# Side-chain changes in a minibinder against Klebsiella pneumoniae RbsB

The target was RbsB, the periplasmic ribose-binding protein of the Klebsiella pneumoniae ribose ABC transport system.

Target sequence: MVFVGSDERESGTLQMEALAKLANYKGNVAIMIGNLTDAGALQRTKDVEQVVAKYPAMKVVQKQPANYSRSEGMDLMQNWTGNGEAIDIVAANNDEMAIGAAMALEKSQKKLLIGGSTPPRTG

Starting minibinder: SYLTRKYWRQLRAINRRLAGVIEEAGDNATQESKQLKYAIQRHMLAVVLRLMDGDINQPAIEKDLKEARKLLTKLARLVKAQVARDRAQ

Backbone model:
């Protein structure tokens, strides 16, 4: 099961705490950064990392930009799954990248849980 | 600081050029082009993290920026060839 969330409408701290709770404070986190020259995206990414660092059974294994883009988020998620990356949680800086990740996971038939402020709903 | 502002300006320039190449490639980007994109972005991220932490290690930053530009030149060439092949079909 892969948990996917977006921090677009909440702080990176609040969204990542919600994702961590859903994942029982365990697993590998991949972060989709909005844009490498966007101060807001970088701060939210740092907030996510600070939350993950609090939990010894969690770690950030991937951190890459997908440029607030649904298609780039989908491509990046396909790249991670195609490389055999063990990812349990996707933390995205906006809803579009989270949707892209969800689309890629659905195509790979991996189970998906979307939480937090992301527009797509579980169920 | 002057160095911090200089390196952010260089990052923005690389980011703009990369965005243009990605747009040119469109939905038909090859796997090789996507891997080059990810490599460029990893070099850029390494610089971003140093700047955010206040770690102004000029040789390390300049090495990553140089590598990002080198890969970007290669990516631009591959995308130009891809677009030419797509139009010839």
């Amino acid at each position: 099961m892969v948990f996917v969330g977006s921090d677009e409408r909440e702080s990176g701290t609040l969204q990542m705490e919600a994702l961590a709770k859903l994942a029982n404070y365990k697993g590998n986190v991949a972060i989709m950064i909005g844009n490498l020259t966007d101060a807001g995206a970088l701060q939210r990414t740092k907030d996510v990392e600070q939350v993950v660092a609090k939990y010894p059974a969690m770690k950030v294994v991937q951190k890459q930009p997908a440029n607030y883009s649904r298609s780039e988020g989908m491509d990046l998620m396909q790249n991670w799954t195609g490389n055999g990356e063990a990812i349990d949680i996707v933390a995205a800086n906006n809803d579009e990248m989270a949707i892209g990740a969800a689309m890629a996971l659905e195509k790979s038939q991996k189970k998906l849980l979307i939480g937090g402020s992301t527009p797509p709903r579980t169920g | 600081s002057y160095l911090t502002r200089k390196y952010w300006r260089q990052l923005r320039a690389i980011n703009r050029r990369l965005a243009g190449v990605i747009e040119e490639a469109g939905d038909n980007a090859t796997q090789e082009s996507k891997q080059l994109k990810y490599a460029i972005q990893r070099h850029m991220l390494a610089v971003v993290l140093r700047l955010m932490d206040g770690d102004i290690n000029q040789p390390a930053i300049e090495k990553d920026l140089k590598e990002a530009r080198k890969l970007l030149t290669k990516l631009a060439r591959l995308v130009k060839a891809q677009v030419a092949r797509d139009r010839a079909q």

All structures and outcomes described here were computed, and none was measured in a laboratory.

## N15D and Q41E

The prediction for N15D with Q41E was a large loss of binding relative to the starting design, which remained the parent sequence. In the binder's first helix, Asp15 kept the hydrogen bond that Asn15 had made to Asn35 in a target loop. In the second helix, Glu41 still rested on target Pro65 and added a hydrogen bond to Asn67, but placed a negative charge near Glu72. Both changes turned a neutral amide into an acid, and this variant alone could not separate their costs.

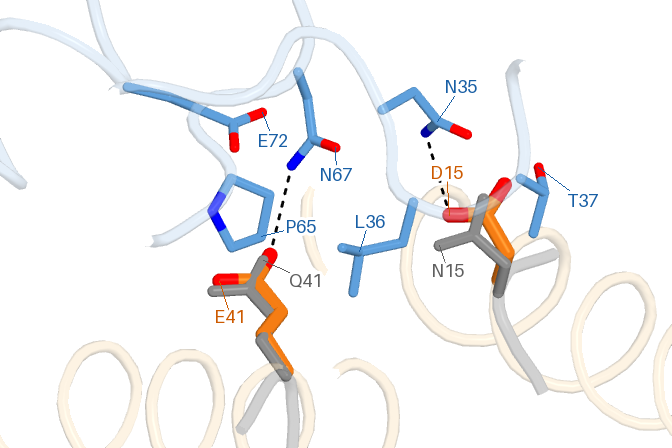
Q41E and N15D near target Asn35, Pro65, Asn67 and Glu72, with old side chains in gray, new ones in orange and target residues in blue. The close-ups each come from a single predicted structure, whose polar contacts are dashed; the text follows the consensus of the predictions, so the two can differ.

## Q41E

Compared with the parent sequence, Q41E alone was predicted to bind more weakly. Glutamate has nearly the shape of glutamine and preserved the packing on target Pro65, so repulsion from target Glu72 was the likely cause. The loss was smaller than for the pair, suggesting that N15D had carried a cost of its own.

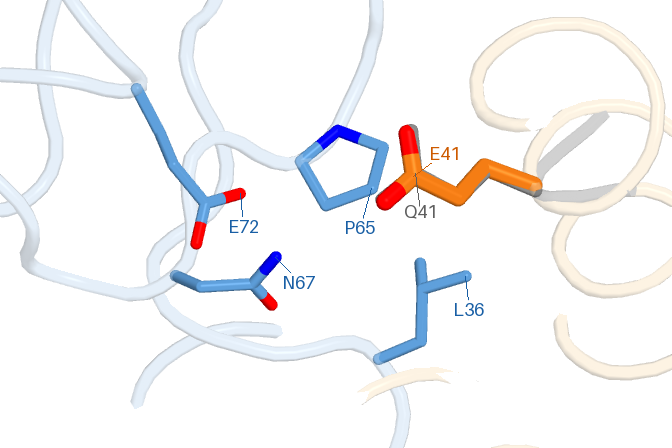
Q41E beside target Pro65, Asn67 and Glu72.

## R12A and Q41I

R12A with Q41I greatly impaired predicted binding. The variant could not be placed reliably on the target, leaving no new contacts to inspect. In the parent, Arg12 of the first helix had lain against target Thr37, and Gln41 against Pro65. Alanine lacks arginine's reach, and isoleucine is branched and cannot hydrogen-bond through its side chain, so either change could have contributed.

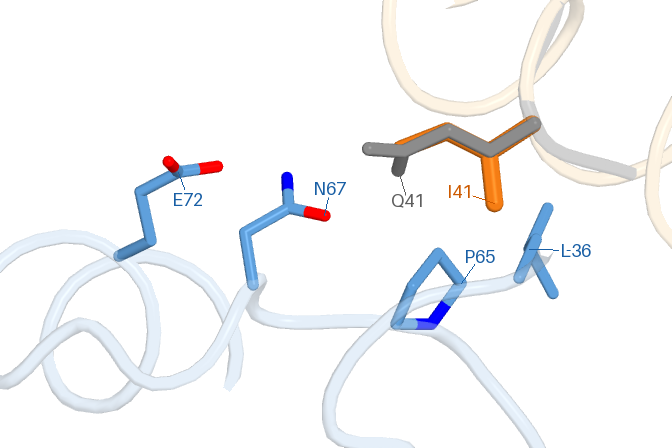
Q41I laid onto the parent's pose, with target Leu36, Pro65, Asn67 and Glu72.

## Y38F

For Y38F, the computed binding outlook was positive, and the variant became the parent sequence. Tyr38, in the binder's second helix, had packed against Leu76 and Asn79 of a target helix and hydrogen-bonded to the backbone of Asp75. Phenylalanine gave up that bond and packed against all three residues.

Contacts also appeared elsewhere: binder Lys34 leaned on target Asp75, Gln41 hydrogen-bonded to Asn67, and Leu49 met Lys63. A hydroxyl at an interface must repay the cost of leaving water, and removing this one may have let the ring and its helix settle more closely.

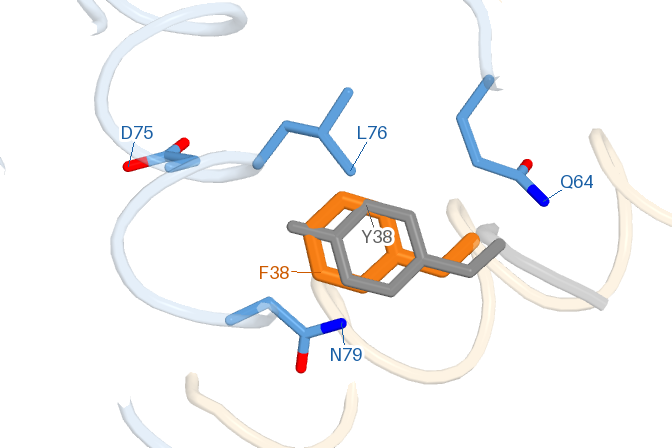
Y38F with target Gln64, Asp75, Leu76 and Asn79.

## Q41N and L45E

Q41N with L45E was judged a large loss in predicted binding, and no dependable arrangement of the complex emerged. Binder Gln41 had reached target Pro65 and Asn67, while Leu45, one helical turn along, had packed on Leu36 and Lys63. Asparagine may have been too short for the first role, and glutamate would have brought charge against a leucine in the second. Their shares of the loss were unresolved.

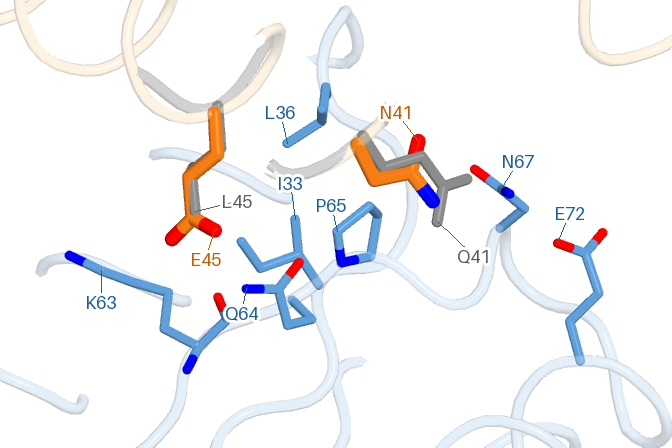
Q41N and L45E laid onto the parent's pose, near target Leu36, Lys63, Pro65 and Asn67.

## N15D and A29K

Against the parent sequence, the variant carrying N15D and A29K was expected to bind far more weakly. Asp15 again held the hydrogen bond to target Asn35. Ala29, in a binder loop, had made no lasting contact, whereas Lys29 formed a salt bridge with target Asp75. Meanwhile, the bond from binder Gln41 to target Asn67 disappeared. The added ion pair was evidently not enough to offset whatever the combination cost.

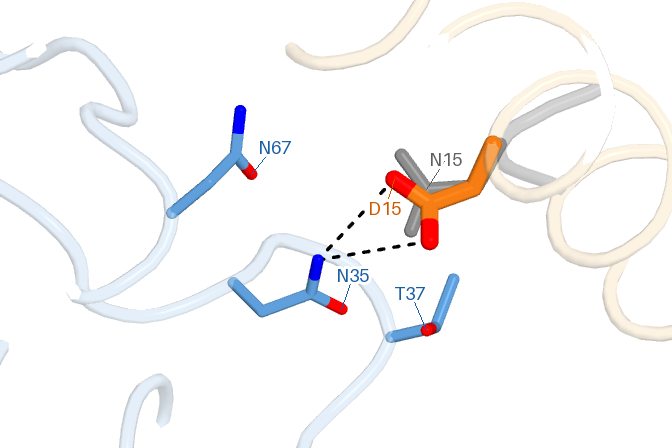
N15D beside target Asn35, Thr37 and Asn67.

## N15D and I22A

Combining N15D with I22A sharply reduced modelled binding. This time Asp15 only grazed target Asn35, Thr37 and Asn67. Ile22, further along the binder's first helix, had packed against target Glu72, and the smaller alanine kept no consistent contact. The helix thus loosened at two points, although the cost of I22A itself was not isolated.

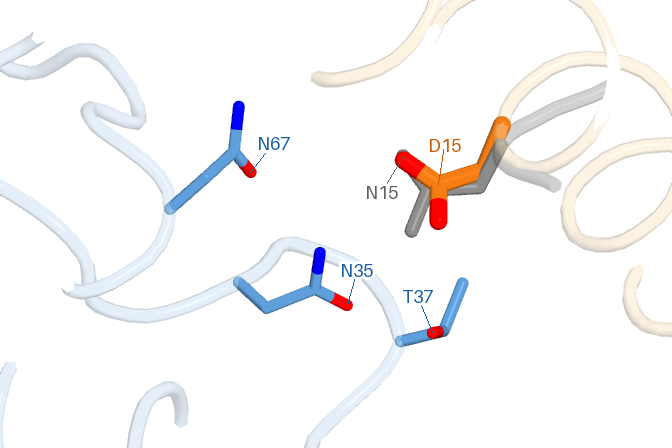
N15D with target residues Asn35, Thr37 and Asn67.

## N15D

The predicted outlook for N15D alone was strongly negative. The hydrogen bond to target Asn35 survived, while that from binder Gln41 to target Asn67 was lost. This change was therefore sufficient for a large loss, like those of all the pairs that contained it.

The contacts did not fully explain the size of the effect. Asparagine can both donate and accept hydrogen bonds, whereas aspartate's side chain only accepts them and is more costly to remove from water. The target loop plausibly suited the neutral amide better.

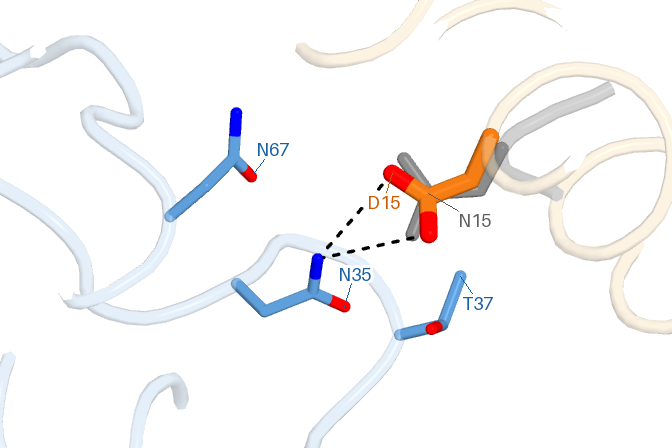
The single change N15D near target Asn35, Thr37 and Asn67.

## F38Y and L45S

The binding prediction for F38Y with L45S was a large loss, with no credible placement on the target. F38Y restored the starting tyrosine at the site facing target Asp75, Leu76 and Asn79, so this variant differed from the starting design only by L45S. Because that design had formed an interface, the collapse pointed to position 45, where a small polar serine could hardly replace leucine's packing on target Leu36 and Lys63.

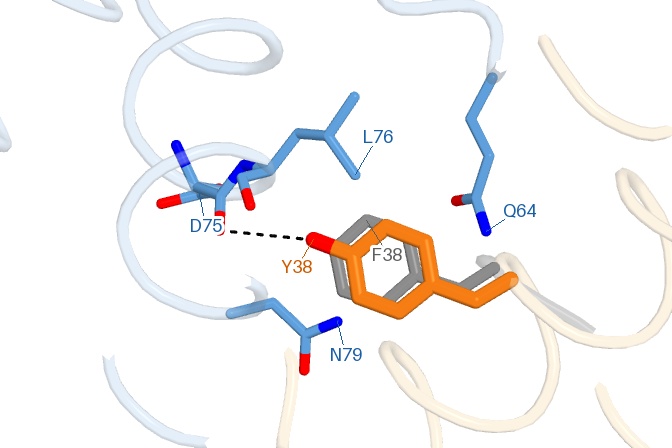
F38Y with target Gln64, Asp75, Leu76 and Asn79.

## A29K

The A29K variant and the parent sequence were predicted to bind about equally well, and the change was not kept. Lys29 again reached from its loop to form a salt bridge with target Asp75, where alanine had offered no regular contact. Binder Lys34 and Lys37 already paired with that aspartate, so another positive charge probably had little to add. The result also supported N15D as the source of the loss when the two were combined.

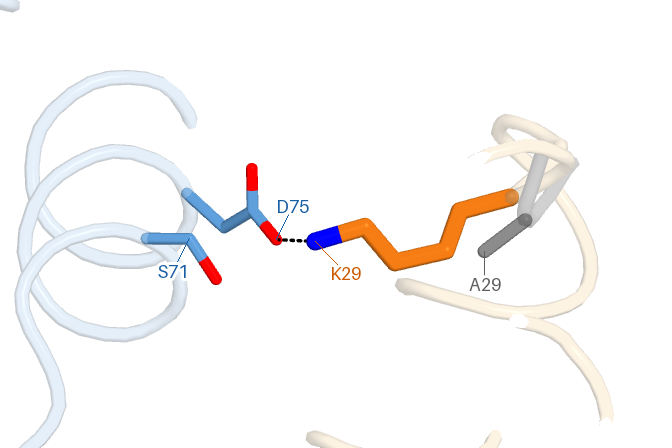
A29K near target Ser71 and Asp75.

## K37Y and F38L

Together, K37Y and F38L severely impaired predicted binding and left the binder's position uncertain. Lys37, in the second helix, had formed salt bridges with target Glu72 and Asp75, which neutral tyrosine could not reproduce. Next to it, leucine offered less surface than the Phe38 ring that had covered target Asp75, Leu76 and Asn79. Lost charge pairing, lost packing or both could have been responsible.

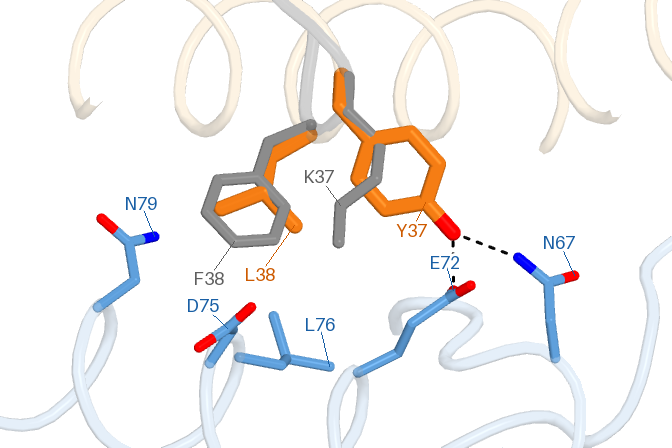
F38L and K37Y near target Glu72, Asp75, Leu76 and Asn79.

## Q41E in the Phe38 background

The computed outlook for Q41E on the Phe38 parent was negative. Glu41 retained both the packing on target Pro65 and the hydrogen bond to Asn67, and binder Lys37 gained packing against Glu72. However, the new carboxylate again lay close to that of target Glu72. A loss in both backgrounds, with the local contacts intact, strengthened the case for charge repulsion.

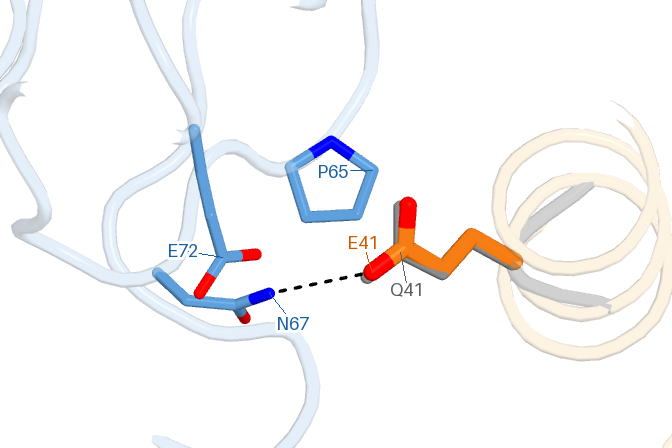
Q41E with target Pro65, Asn67 and Glu72.

## W8S and Q35N

W8S with Q35N came out as a large loss in predicted binding. Trp8, in the binder's first helix, had packed on target Leu42, and serine made no sustained contact. In the second helix, Gln35 had hydrogen-bonded to target Asn79, which the shorter asparagine only brushed. The bond from binder Gln41 to target Asn67 vanished as well. Both new side chains appeared to lack reach, but neither was tested alone.

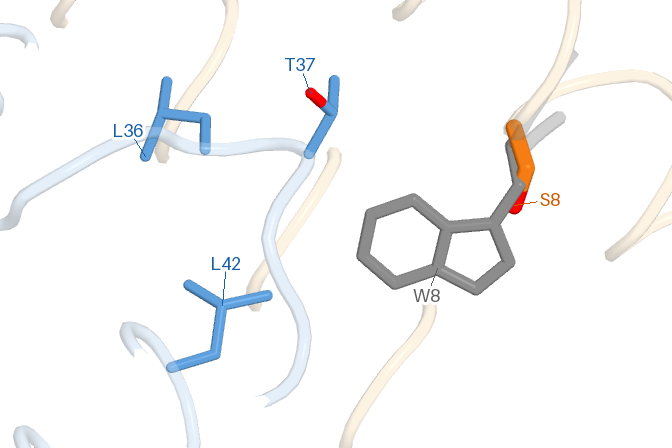
W8S near target Leu36, Thr37 and Leu42.

## Q41L and M52N

Relative to the parent sequence, Q41L with M52N was expected to bind far more weakly, and it yielded no trustworthy complex. Leucine at binder position 41 could not supply the side-chain hydrogen bond to target Asn67. Met52, further along the same helix, had packed on target Leu42 and Lys46, and asparagine was shorter and more polar. Either difference might have mattered.

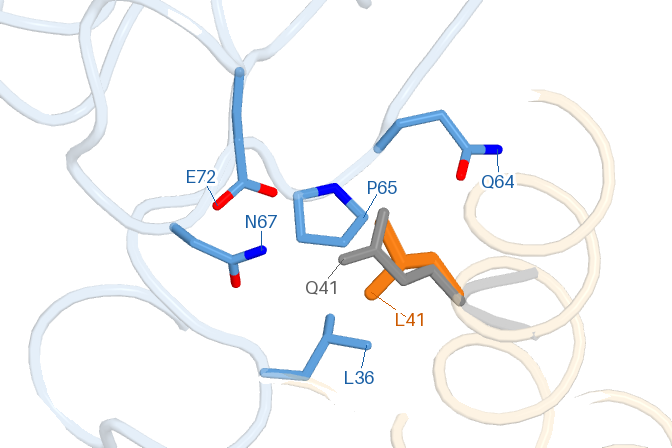
Q41L laid onto the parent's pose, with target Leu36, Pro65, Asn67 and Glu72.

## K37A and L45P

K37A with L45P markedly weakened modelled binding, and no well-defined binding mode remained. Alanine removed the charge that had paired binder Lys37 with target Glu72 and Asp75. Proline replaced the leucine that had packed on target Leu36 and Lys63, and because it lacks a backbone amide hydrogen, it may also have distorted the second helix. The two effects could not be separated.

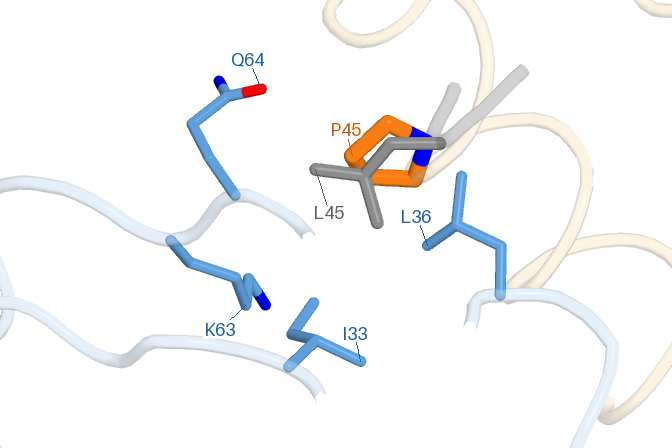
L45P laid onto the parent's pose, with target Ile33, Leu36, Lys63 and Gln64.

## L11K and Q35H

For L11K with Q35H, the predicted outlook was very poor, and the binder's placement was unreliable. Leu11, in the first helix, had only skimmed target Thr37, so its contacts explained little, although a lysine there might have disturbed the binder's own packing. Histidine at binder position 35 may have lacked the geometry for glutamine's hydrogen bond to target Asn79.

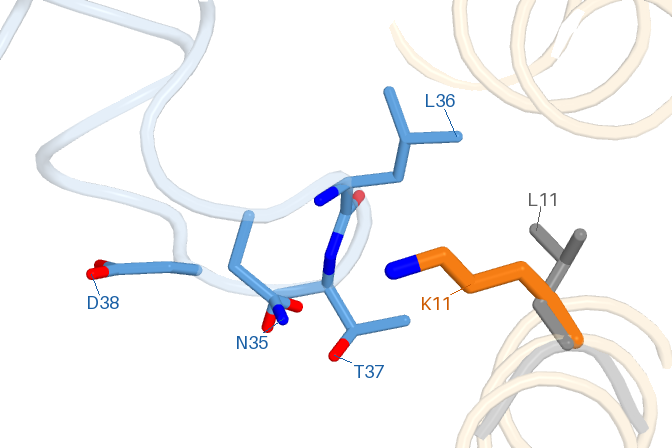
L11K laid onto the parent's pose, near target Asn35, Leu36, Thr37 and Asp38.

## K37R

The binding prediction for K37R was essentially no change, and the parent sequence kept its lysine. Arg37 preserved the salt bridges to target Glu72 and Asp75 and added packing on Asp75. Either long, positive side chain seemed able to serve this acidic patch, and the extra contact brought no evident benefit.

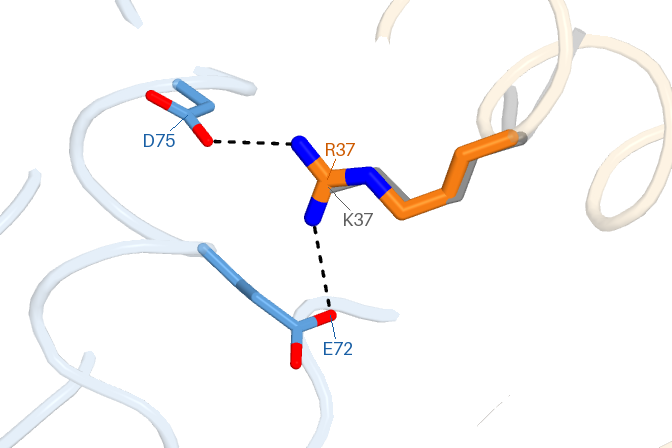
K37R beside target Glu72 and Asp75.

## K34F and V48T

The variant with K34F and V48T was predicted to bind far more weakly than the parent sequence and had no convincing fit to the target. Binder Lys34 had both packed on and ion-paired with target Asp75, and phenylalanine removed its charge. Val48, in the same helix, had contacted target Leu36 and Leu42. Threonine has a similar shape but would have brought a hydroxyl to that nonpolar surface. Each change was a plausible mismatch.

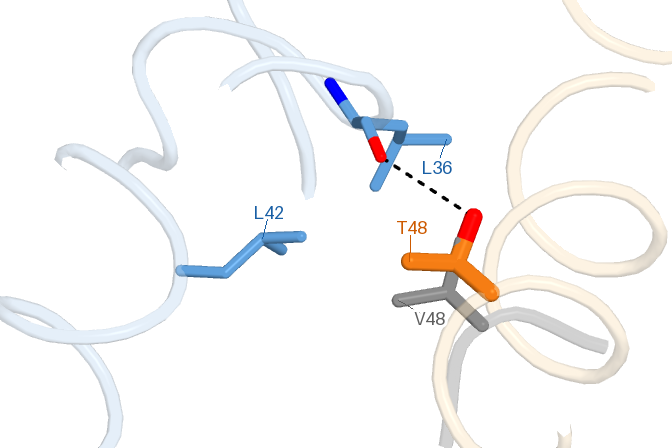
V48T with target Leu36 and Leu42.

## L49E and M52Q

L49E with M52Q improved predicted binding, and the variant became the parent sequence. Binder Leu49 had packed against Lys63 on a target strand, and glutamate formed a salt bridge with it instead, despite lying near the target's own Glu49. Binder Gln52 kept methionine's contact with target Lys46 but lost that with Leu42.

Polar side chains may have suited this lysine-bearing part of the target, with the new ion pair outweighing the nearby like charge. Since the changes were made together, neither could be credited alone.

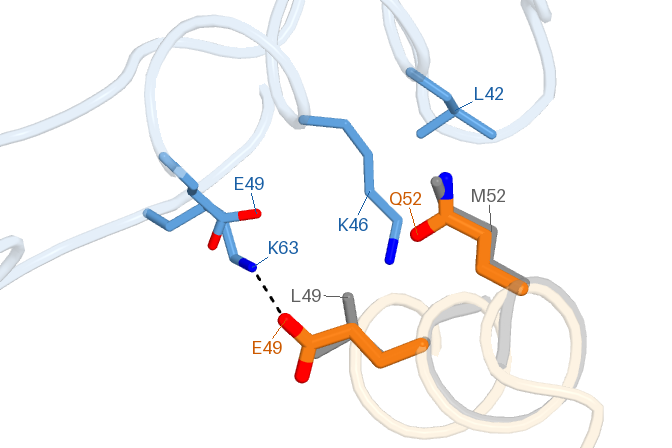
M52Q and L49E with target Leu42, Lys46, Glu49 and Lys63.

## What the target wants from a binder

The best design carried Y38F, L49E and M52Q. It had a confidently modelled interface and was predicted to bind far better than the starting design.

Final sequence: SYLTRKYWRQLRAINRRLAGVIEEAGDNATQESKQLKFAIQRHMLAVVERLQDGDINQPAIEKDLKEARKLLTKLARLVKAQVARDRAQ

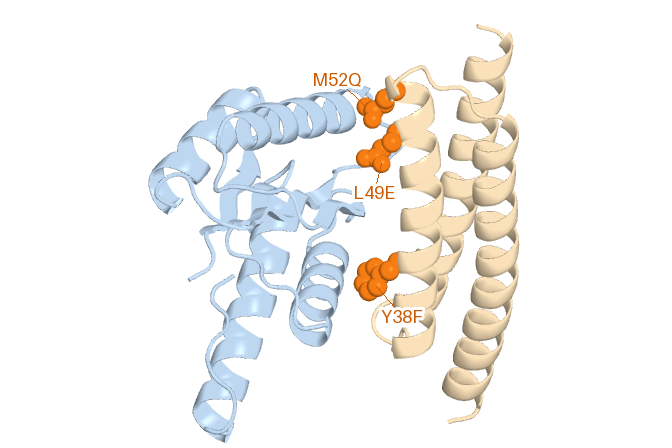
The final complex, with the target in pale blue, the binder in pale orange and side chains that differ from the start as orange spheres.

The predictions favored a binder whose second helix carried most of the interface. Single changes gave the firmest guidance: phenylalanine over tyrosine at binder position 38, against target Asp75, Leu76 and Asn79; lysine or arginine at 37, facing Glu72 and Asp75; and neutral amides at 15 and 41, facing Asn35 and Asn67.

Paired changes gave more tentative support for nonpolar side chains at binder Trp8, Leu45 and Val48, which joined Met44 in covering target Leu36 and Leu42. They also argued for keeping binder Arg12 on target Thr37, Ile22 on Glu72, Lys34 on Asp75 and Gln35 on Asn79. Near target Lys63 and Lys46, the predictions favored binder Glu49 and Gln52 as a pair.

The clearest things to avoid were acidic side chains at binder positions 15 and 41, and every variant that replaced Leu45 also fared badly. An additional salt bridge to the already paired target Asp75 offered no predicted advantage.